An exposed methionine, close to the tryptophan that precedes a Cys-x-x-Cys motif, sits at the centre of this site on a thioredoxin domain-containing protein from Emiliania huxleyi. The starting design, a 92-residue minibinder, meets it with an N-terminal loop and helix 3. All structures and outcomes here are computed predictions, untested by experiment.

Target sequence: EAIRGKIVGIYFSAAWCKPCHRFSPVLSKLRAAHEEDFVVVFVSNDRSEAEMKRFSDGKGFLRVPFTSRRRQWLHHRLAVNMVPTLVIVDGSTGEVLTSWGRAAVLRNPEGCVESWK

Starting binder: QPFRLARYYGPISSLRSALRVQERRARALARRLGRYSPRFRRAQREARRKIAVAERRAAEGGFDDDDEDEAFDALQAFASAVFRELRRIESQ

Co-folded model of the target and the binder:
């Protein structure tokens, strides 16, 4: 399916978050450059579905449905309590490869996806 | 209870506010455990240091994205340490 065999970026973010607006376009560009092996799943912390959709529109992210309890579950499971946070997961095994995906993207934009394989 | 994010809105003062939220959570956990985790203490010191550096550079007019990113990463490390401990206790 859409994430099997790919590197998955679980991206916790929100429209009310100013540093999220700075990082999201960078992540969107990385996703677009690596469509064959990197997928981004957006976990919204917005207060409405409309805000979630506006914030993520056009960026190529998959979205955890706004009404899904999976949003809370992912925050708990991956120990995420700040946005923006990018957790890198092996799409085949579900193993967390790093909880510092944002830092990796910012420091090594051209090599980070290959480094997670 | 639903978790509550430490919201970070962008200006350096928001980093300080987010740090205060995590420090309150860390103190609440320490009271429940009877001790303050060395992992919290180390991460807390680093977050305080990086935010203080960012505040000084902002006051001097030298604040940039690298300063913000370093302070944010240090704060994330502290916040994550606090959340992992809470999760560990709740799973017992």
């Amino acid at each position: 399916e859409a994430i099997r065999g790919k590197i998955v970026g679980i991206y916790f973010s929100a429209a009310w978050c100013k540093p999220c607006h700075r990082f999201s376009p960078v992540l969107s560009k990385l996703r677009a450059a690596h469509e064959e092996d990197f997928v981004v799943v957006f976990v919204s912390n917005d207060r409405s579905e409309a805000e979630m959709k506006r914030f993520s529109d056009g960026k190529g992210f998959l979205r955890v449905p706004f009404t899904s309890r999976r949003r809370q579950w992912l925050h708990h499971r991956l120990a995420v309590n700040m946005v923006p946070t990018l957790v890198i997961v092996d799409g085949s095994t579900g193993e967390v490869l790093t909880s510092w995906g944002r830092a990796a993207v910012l420091r090594n934009p051209e090599g980070c996806v290959e480094s997670w394989k | 209870q639903p978790f509550r994010l430490a919201r970070y809105y962008g200006p350096i003062s928001s980093l300080r506010s987010a740090l205060r939220v995590q420090e309150r959570r860390a103190r609440a956990l320490a009271r429940r455990l009877g001790r303050y985790s060395p992992r919290f203490r180390r991460a807390q010191r680093e977050a305080r240091r990086k935010i203080a550096v960012a505040e000084r550079r902002a006051a001097e007019g030298g604040f940039d994205d690298d300063d913000e990113d370093e302070a944010f990463d240090a704060l994330q490390a502290f916040a994550s340490a606090v959340f992992r401990e809470l999760r560990r206790i709740e799973s017992q």

Each variant is made from, and compared with, the parent sequence, meaning the best design so far. Substitutions carry forward only when a variant ranks higher.

The first variant is A79P in helix 3, where the binder's Ala79 touches target Met82 and makes a backbone hydrogen bond to target Asn81. It ranks far lower, with no reliable bound arrangement. Proline lacks a backbone NH and probably distorts the helix at the centre of the interface.

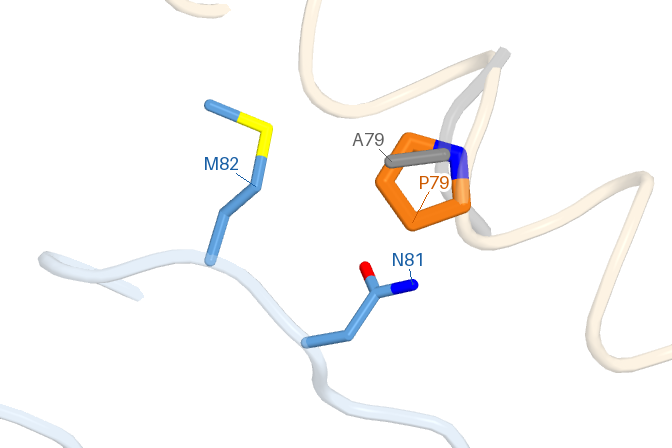
A79P overlaid on the parent pose, with the old side chain gray, the new one orange, and target Asn81 and Met82 blue. These views use one predicted model apiece and draw its polar contacts as dashes; only those that persist from model to model count as bonds in the text.

Q22D changes a helix 1 glutamine that grazes target Asn81, while A77R replaces a helix 3 alanine resting on target Trp100. The predicted effect is negative. The binder's placement becomes uncertain, so the contacts cannot show which new charge is responsible.

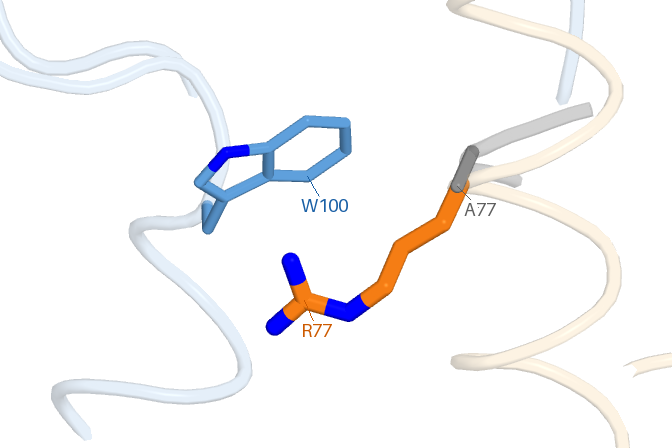
A77R beside target Trp100.

F3D, L5F and E68S come together. In the binder's loop, Phe3 lies against target Gln72 and His75, and Leu5 against target Asn45, Asn81 and Met82; Glu68 in helix 3 forms a salt bridge with target Arg22. This variant is a poorer predicted binder and has no dependable pose. A lost ring, crowding at position 5 or a lost charge pair could each contribute.

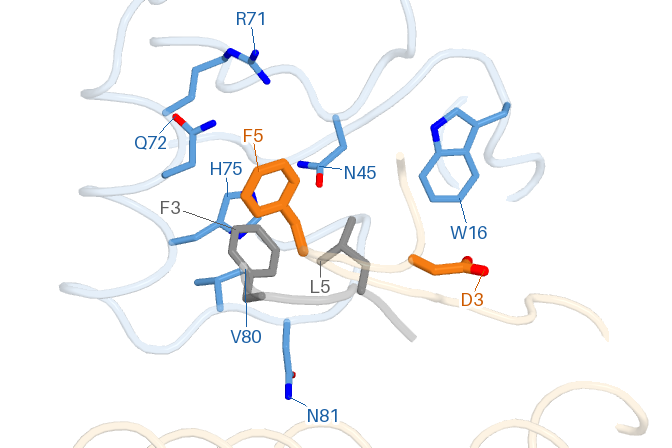
L5F and F3D among target Asn45, Gln72, His75 and Asn81.

The next variant combines A6K, R7Q and R87Y. Loop residue Ala6 brushes target Asn81, and Arg7 rests on target Trp16 near the like-charged Arg47. In helix 3, Arg87 contacts target His76 and hydrogen bonds to the target backbone at His76 and Arg77. The combination ranks lower and is not confidently placed. One possible cost is that tyrosine cannot reproduce arginine's spread of hydrogen bond donors.

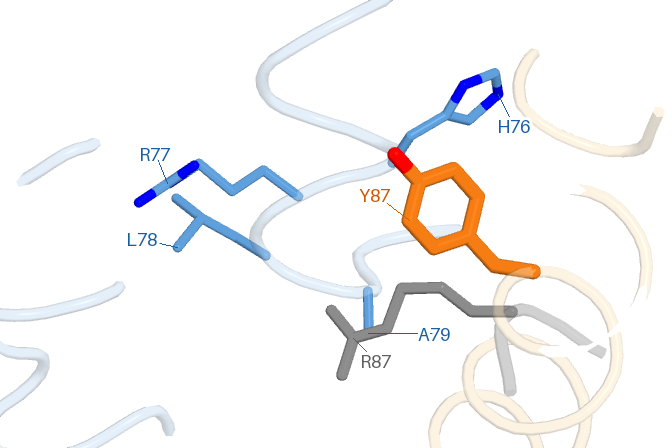
R87Y near target His76 and Arg77.

L75P replaces a helix 3 leucine that leans on target Met82. The predicted effect is negative, and the docking is uncertain. Proline likely both reduces hydrophobic cover for the methionine and strains the helix.

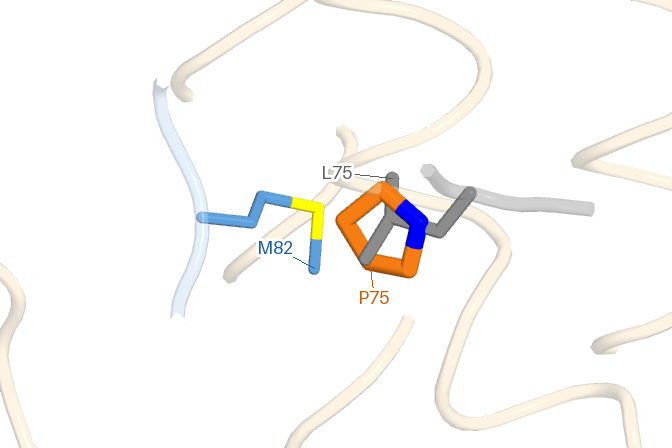
L75P overlaid on the parent pose beside target Met82.

E68L and F72R alter two helix 3 residues: Glu68, paired with target Arg22, and Phe72, which covers target Met82, Val83, Pro84 and Arg102. The result is a much poorer predicted binder, without a settled pose. Arginine would bring charge onto a largely nonpolar patch beside Arg102, though the lost acid may matter too.

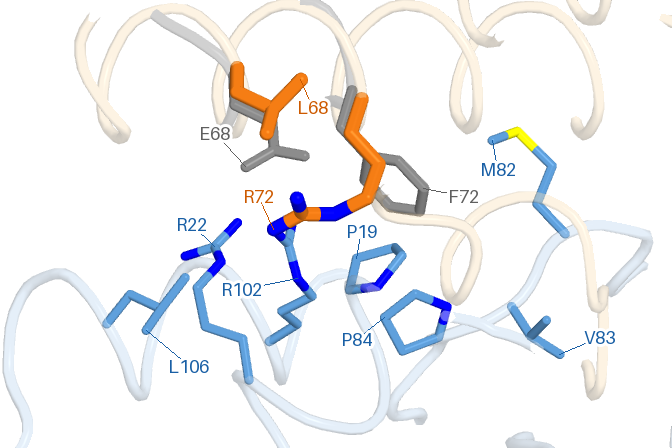
F72R and E68L overlaid on the parent pose, with target Arg22, Met82, Pro84 and Arg102.

R7I and R87D replace the loop arginine on target Trp16 and the helix 3 arginine bonded to the backbone of target His76 and Arg77. The pair ranks far lower, leaving no trustworthy contacts to read. Aspartate is short and cannot donate hydrogen bonds to backbone carbonyls, which makes it a plausible culprit.

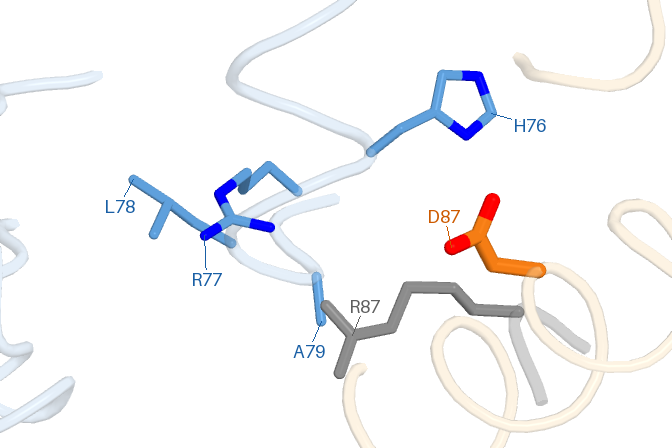
R87D near target His76, Arg77 and Leu78.

F3W, A77P and F83W span the loop and helix 3. Binder Phe3 touches target Gln72 and His75, Ala77 touches target Trp100, and Phe83 nests among target His75, His76, Ala79, Val80 and Asn81. The predicted effect is strongly negative. No clear complex emerges, and either the mid-helix proline or the larger rings could be the cause.

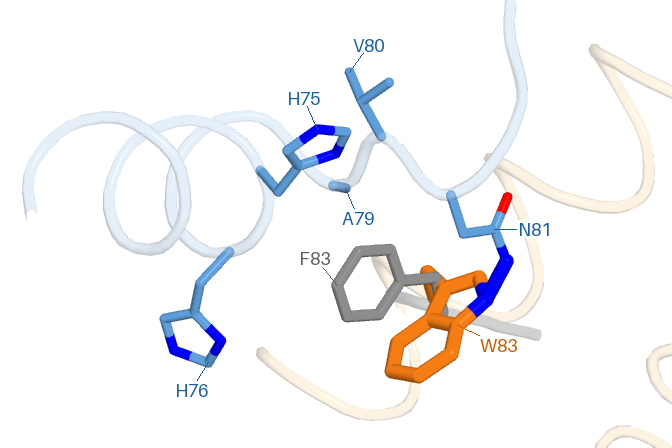
F83W among target His75, His76, Val80 and Asn81.

R4K, at a loop position with no stable target contact, is paired with F83W, at the ring seated between target His75 and Asn81. This variant ranks far lower and is not reliably docked. Since R4K is conservative, the likelier explanation is that tryptophan is too bulky for the space Phe83 fills.

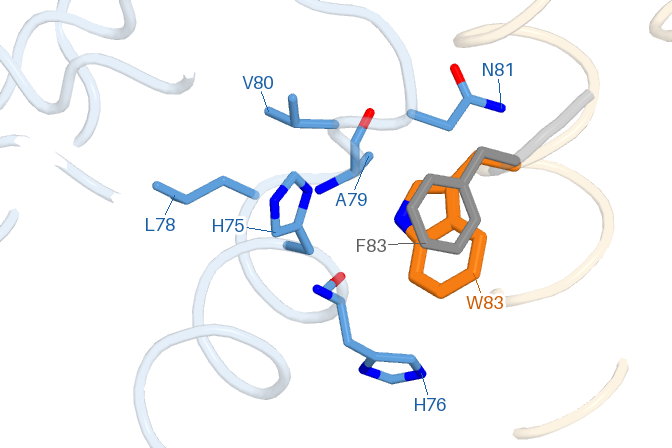
F83W overlaid on the parent pose, with target His75, His76, Ala79 and Asn81.

L5M, E68D and L75E change the loop and helix 3 leucines flanking target Met82, along with the glutamate paired with target Arg22. Together they give a much poorer predicted binder, whose position is unresolved. Burying a carboxylate against the methionine looks the most costly, although the milder substitutions may add to it.

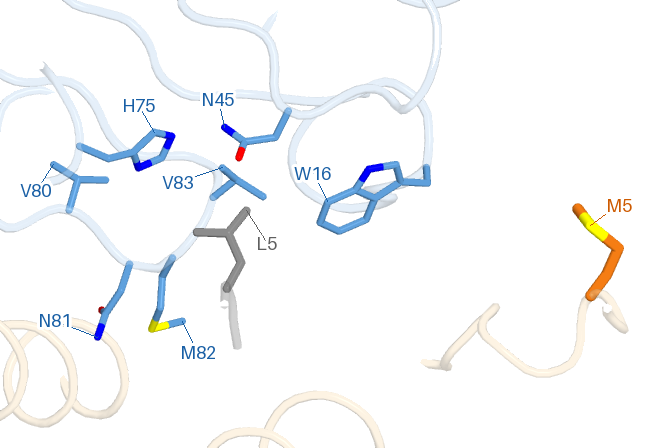
L5M overlaid on the parent pose, with target Trp16, Asn45, Asn81 and Met82.

A77I enlarges the helix 3 alanine that touches target Trp100. The ranking is essentially unchanged, so the parent sequence stays. Ile77 also lies on Trp100, and binder Gln76 gains a hydrogen bond to target Thr85. There seems to be room here, but little reward for hydrophobic bulk alone.

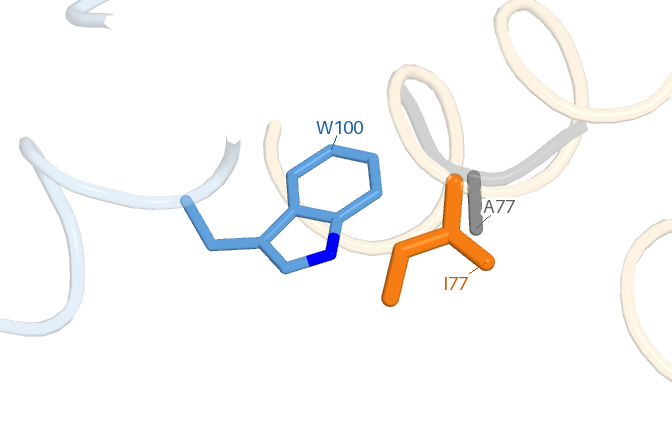
A77I beside target Trp100.

D73E lengthens a helix 3 acid that forms salt bridges with target Arg102 and Arg107. The predicted effect is negative, and the pose becomes doubtful. Because the charge is the same, the reach and orientation of the carboxylate probably matter.

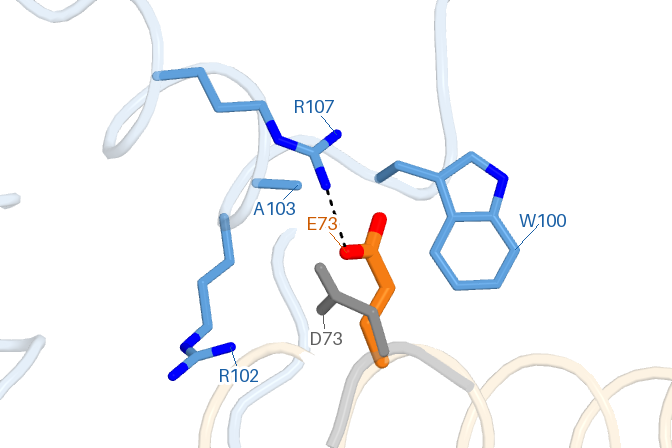
D73E near target Arg102 and Arg107.

R87A and E90R sit near the end of helix 3, where Arg87 bonds to the backbone of target His76 and Arg77, and Glu90 only skims His76. The variant ranks lower and lacks a convincing pose. An arginine one turn along apparently does not make up for the one removed.

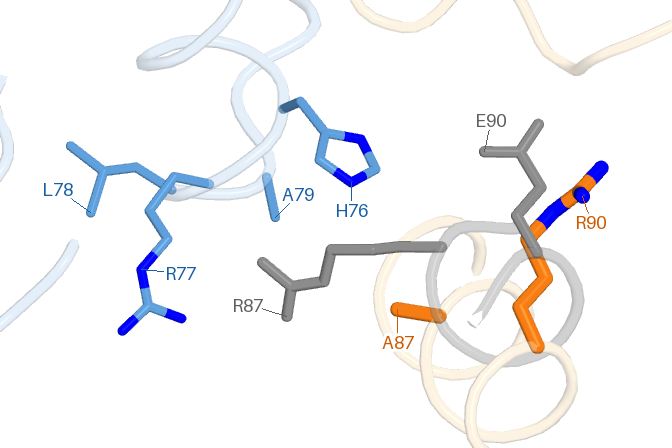
R87A and E90R near target His76 and Arg77.

Q76N and A77R change neighbouring helix 3 residues that both rest on target Trp100. The variant ranks far higher and becomes the parent sequence. Both new side chains keep that contact, and Asn76 hydrogen bonds to target Thr85. Binder Ser80 now touches Trp100 and bonds to the backbone of target Ala79, Tyr9 gains a main-chain bond with target Lys18, and Phe72 loses contact with target Arg102. The shorter amide may seat the helix better while arginine lies along the indole, but neither substitution is tested alone.

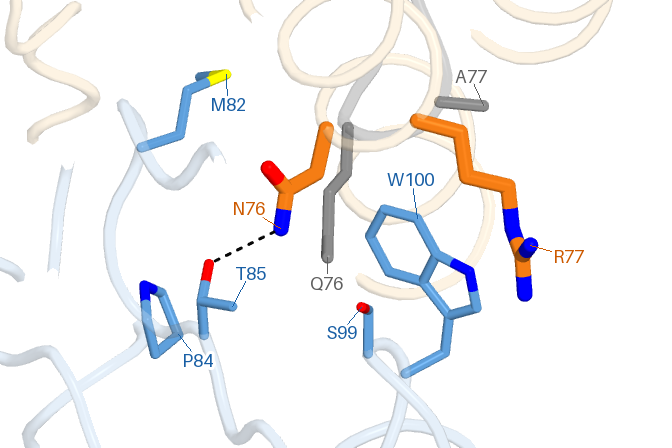
Q76N and A77R with target Thr85 and Trp100.

D69W, F83Y and R84L all fall in helix 3. Asp69 bridges target Arg22 and Arg102, Phe83 fills the hollow by target His75 and Val80, and Arg84 touches target Ala79 and hydrogen bonds to target Ser99. The predicted effect is strongly negative, with no well-defined complex. Lost polar contacts and a hydroxyl added in a snug space are both possible reasons.

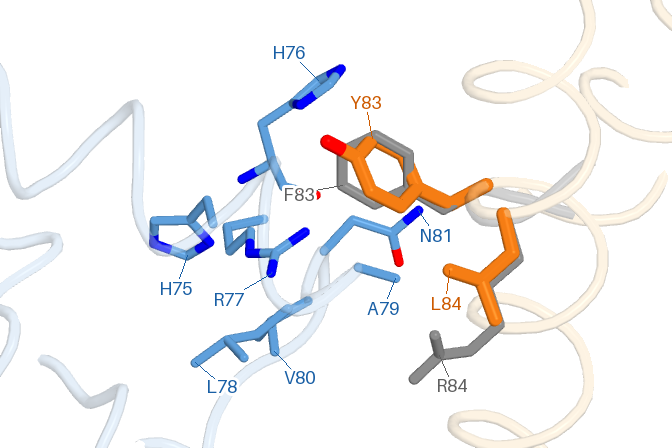
F83Y and R84L overlaid on the parent pose, with target His75, His76, Ala79 and Val80.

A6T changes a loop alanine that, in the current parent sequence, shares a main-chain hydrogen bond with target Asn81. This is a better predicted binder, and the substitution is kept. Thr6 retains that bond, adds another to Asn81 and touches target Met82. Having both a hydroxyl and a methyl probably suits these adjacent polar and nonpolar partners.

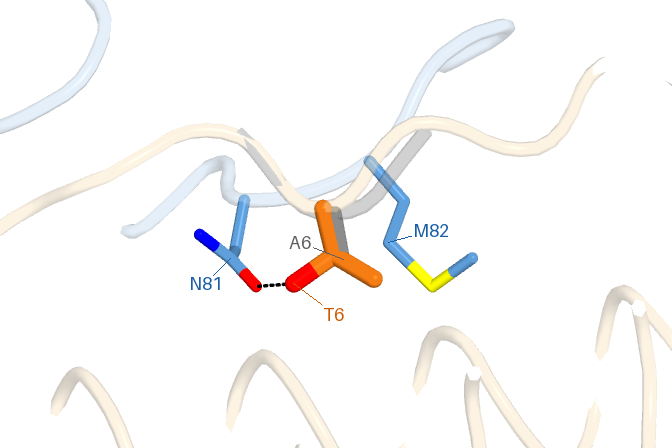
A6T with target Asn81 and Met82.

F3Y and R7A alter the loop, where Phe3 now lies on target His75, Val80 and Asn81, and Arg7 on target Trp16. The variant ranks lower. Tyr3 only grazes Asn81, Ala7 hardly reaches Trp16, and binder Tyr9 loses its main-chain bond with target Lys18. Thinner packing at both positions seems to loosen the loop.

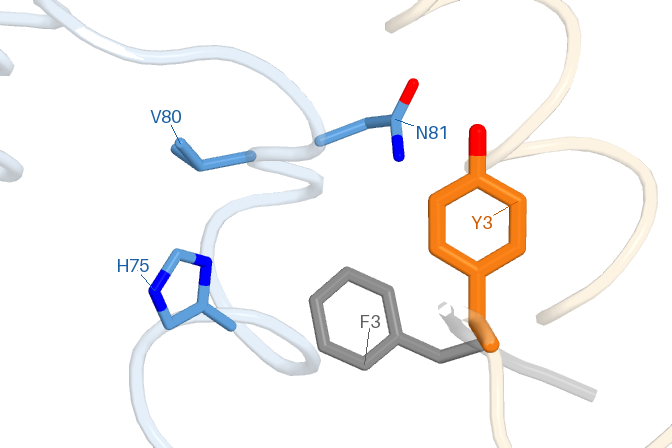
F3Y near target His75, Val80 and Asn81.

R7L, P11G and R35Y are all in loops. Arg7 lies on target Trp16 near target Arg47, while Pro11 and Arg35 make no lasting target contact. The predicted effect is positive, and all three carry forward. Leu7 stays on Trp16, binder Tyr8 gains contact with target Met82, and Gly11 and Tyr35 have no steady partners. Removing repulsion from Arg47 while preserving packing is a likely reason, though the other substitutions could act indirectly.

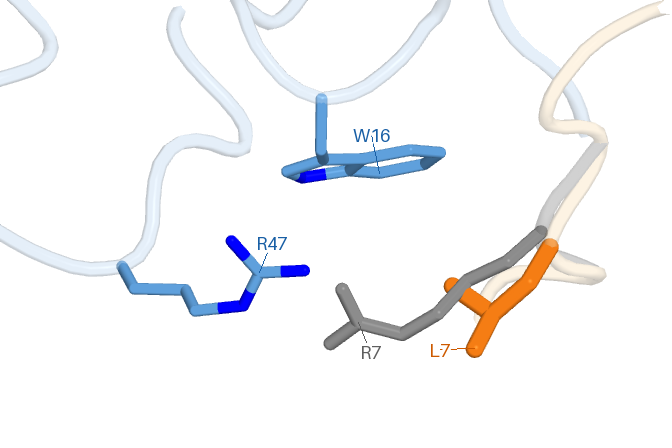
R7L with target Trp16 and Arg47.

The best design overall carries A6T, R7L, P11G, R35Y, Q76N and A77R. It ranks far higher than the start and has a confidently predicted interface.

Final binder: QPFRLTLYYGGISSLRSALRVQERRARALARRLGYYSPRFRRAQREARRKIAVAERRAAEGGFDDDDEDEAFDALNRFASAVFRELRRIESQ

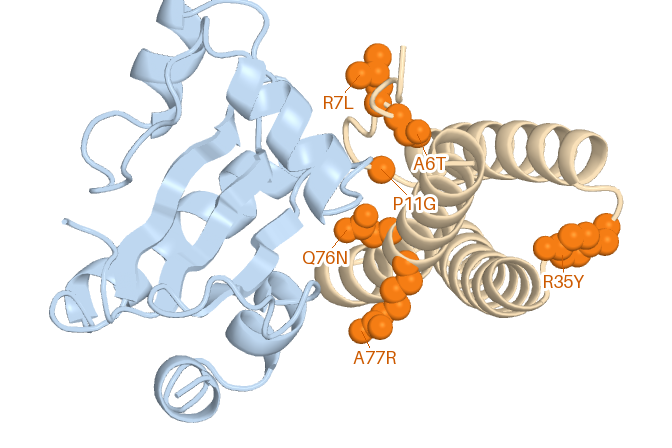
The whole final complex, with the target pale blue, the binder pale orange and side chains that differ from the start as orange spheres.

The predictions favor a binder that surrounds target Met82 with nonpolar side chains, here Leu5, Tyr8, Phe72, Leu75 and Ala79, and sets phenylalanines at positions 3 and 83 against target His75 and Asn81. In the loop, they favor threonine at 6 to bond with target Asn81, and probably an uncharged residue at 7 large enough to cover target Trp16. Along helix 3, they favor Asn76 and Arg77 together on target Trp100, with Asn76 reaching target Thr85. The best design also keeps acids at 65, 68, 69 and 73 facing target Arg22 and Arg102, with aspartate preferred at 73, and Arg87 bonded to the target backbone.

The predictions disfavor proline in helix 3. On the less direct evidence of combined substitutions, they also argue against charge in the packing around target Met82, anything larger than phenylalanine at binder position 83, and giving up the binder's Arg87.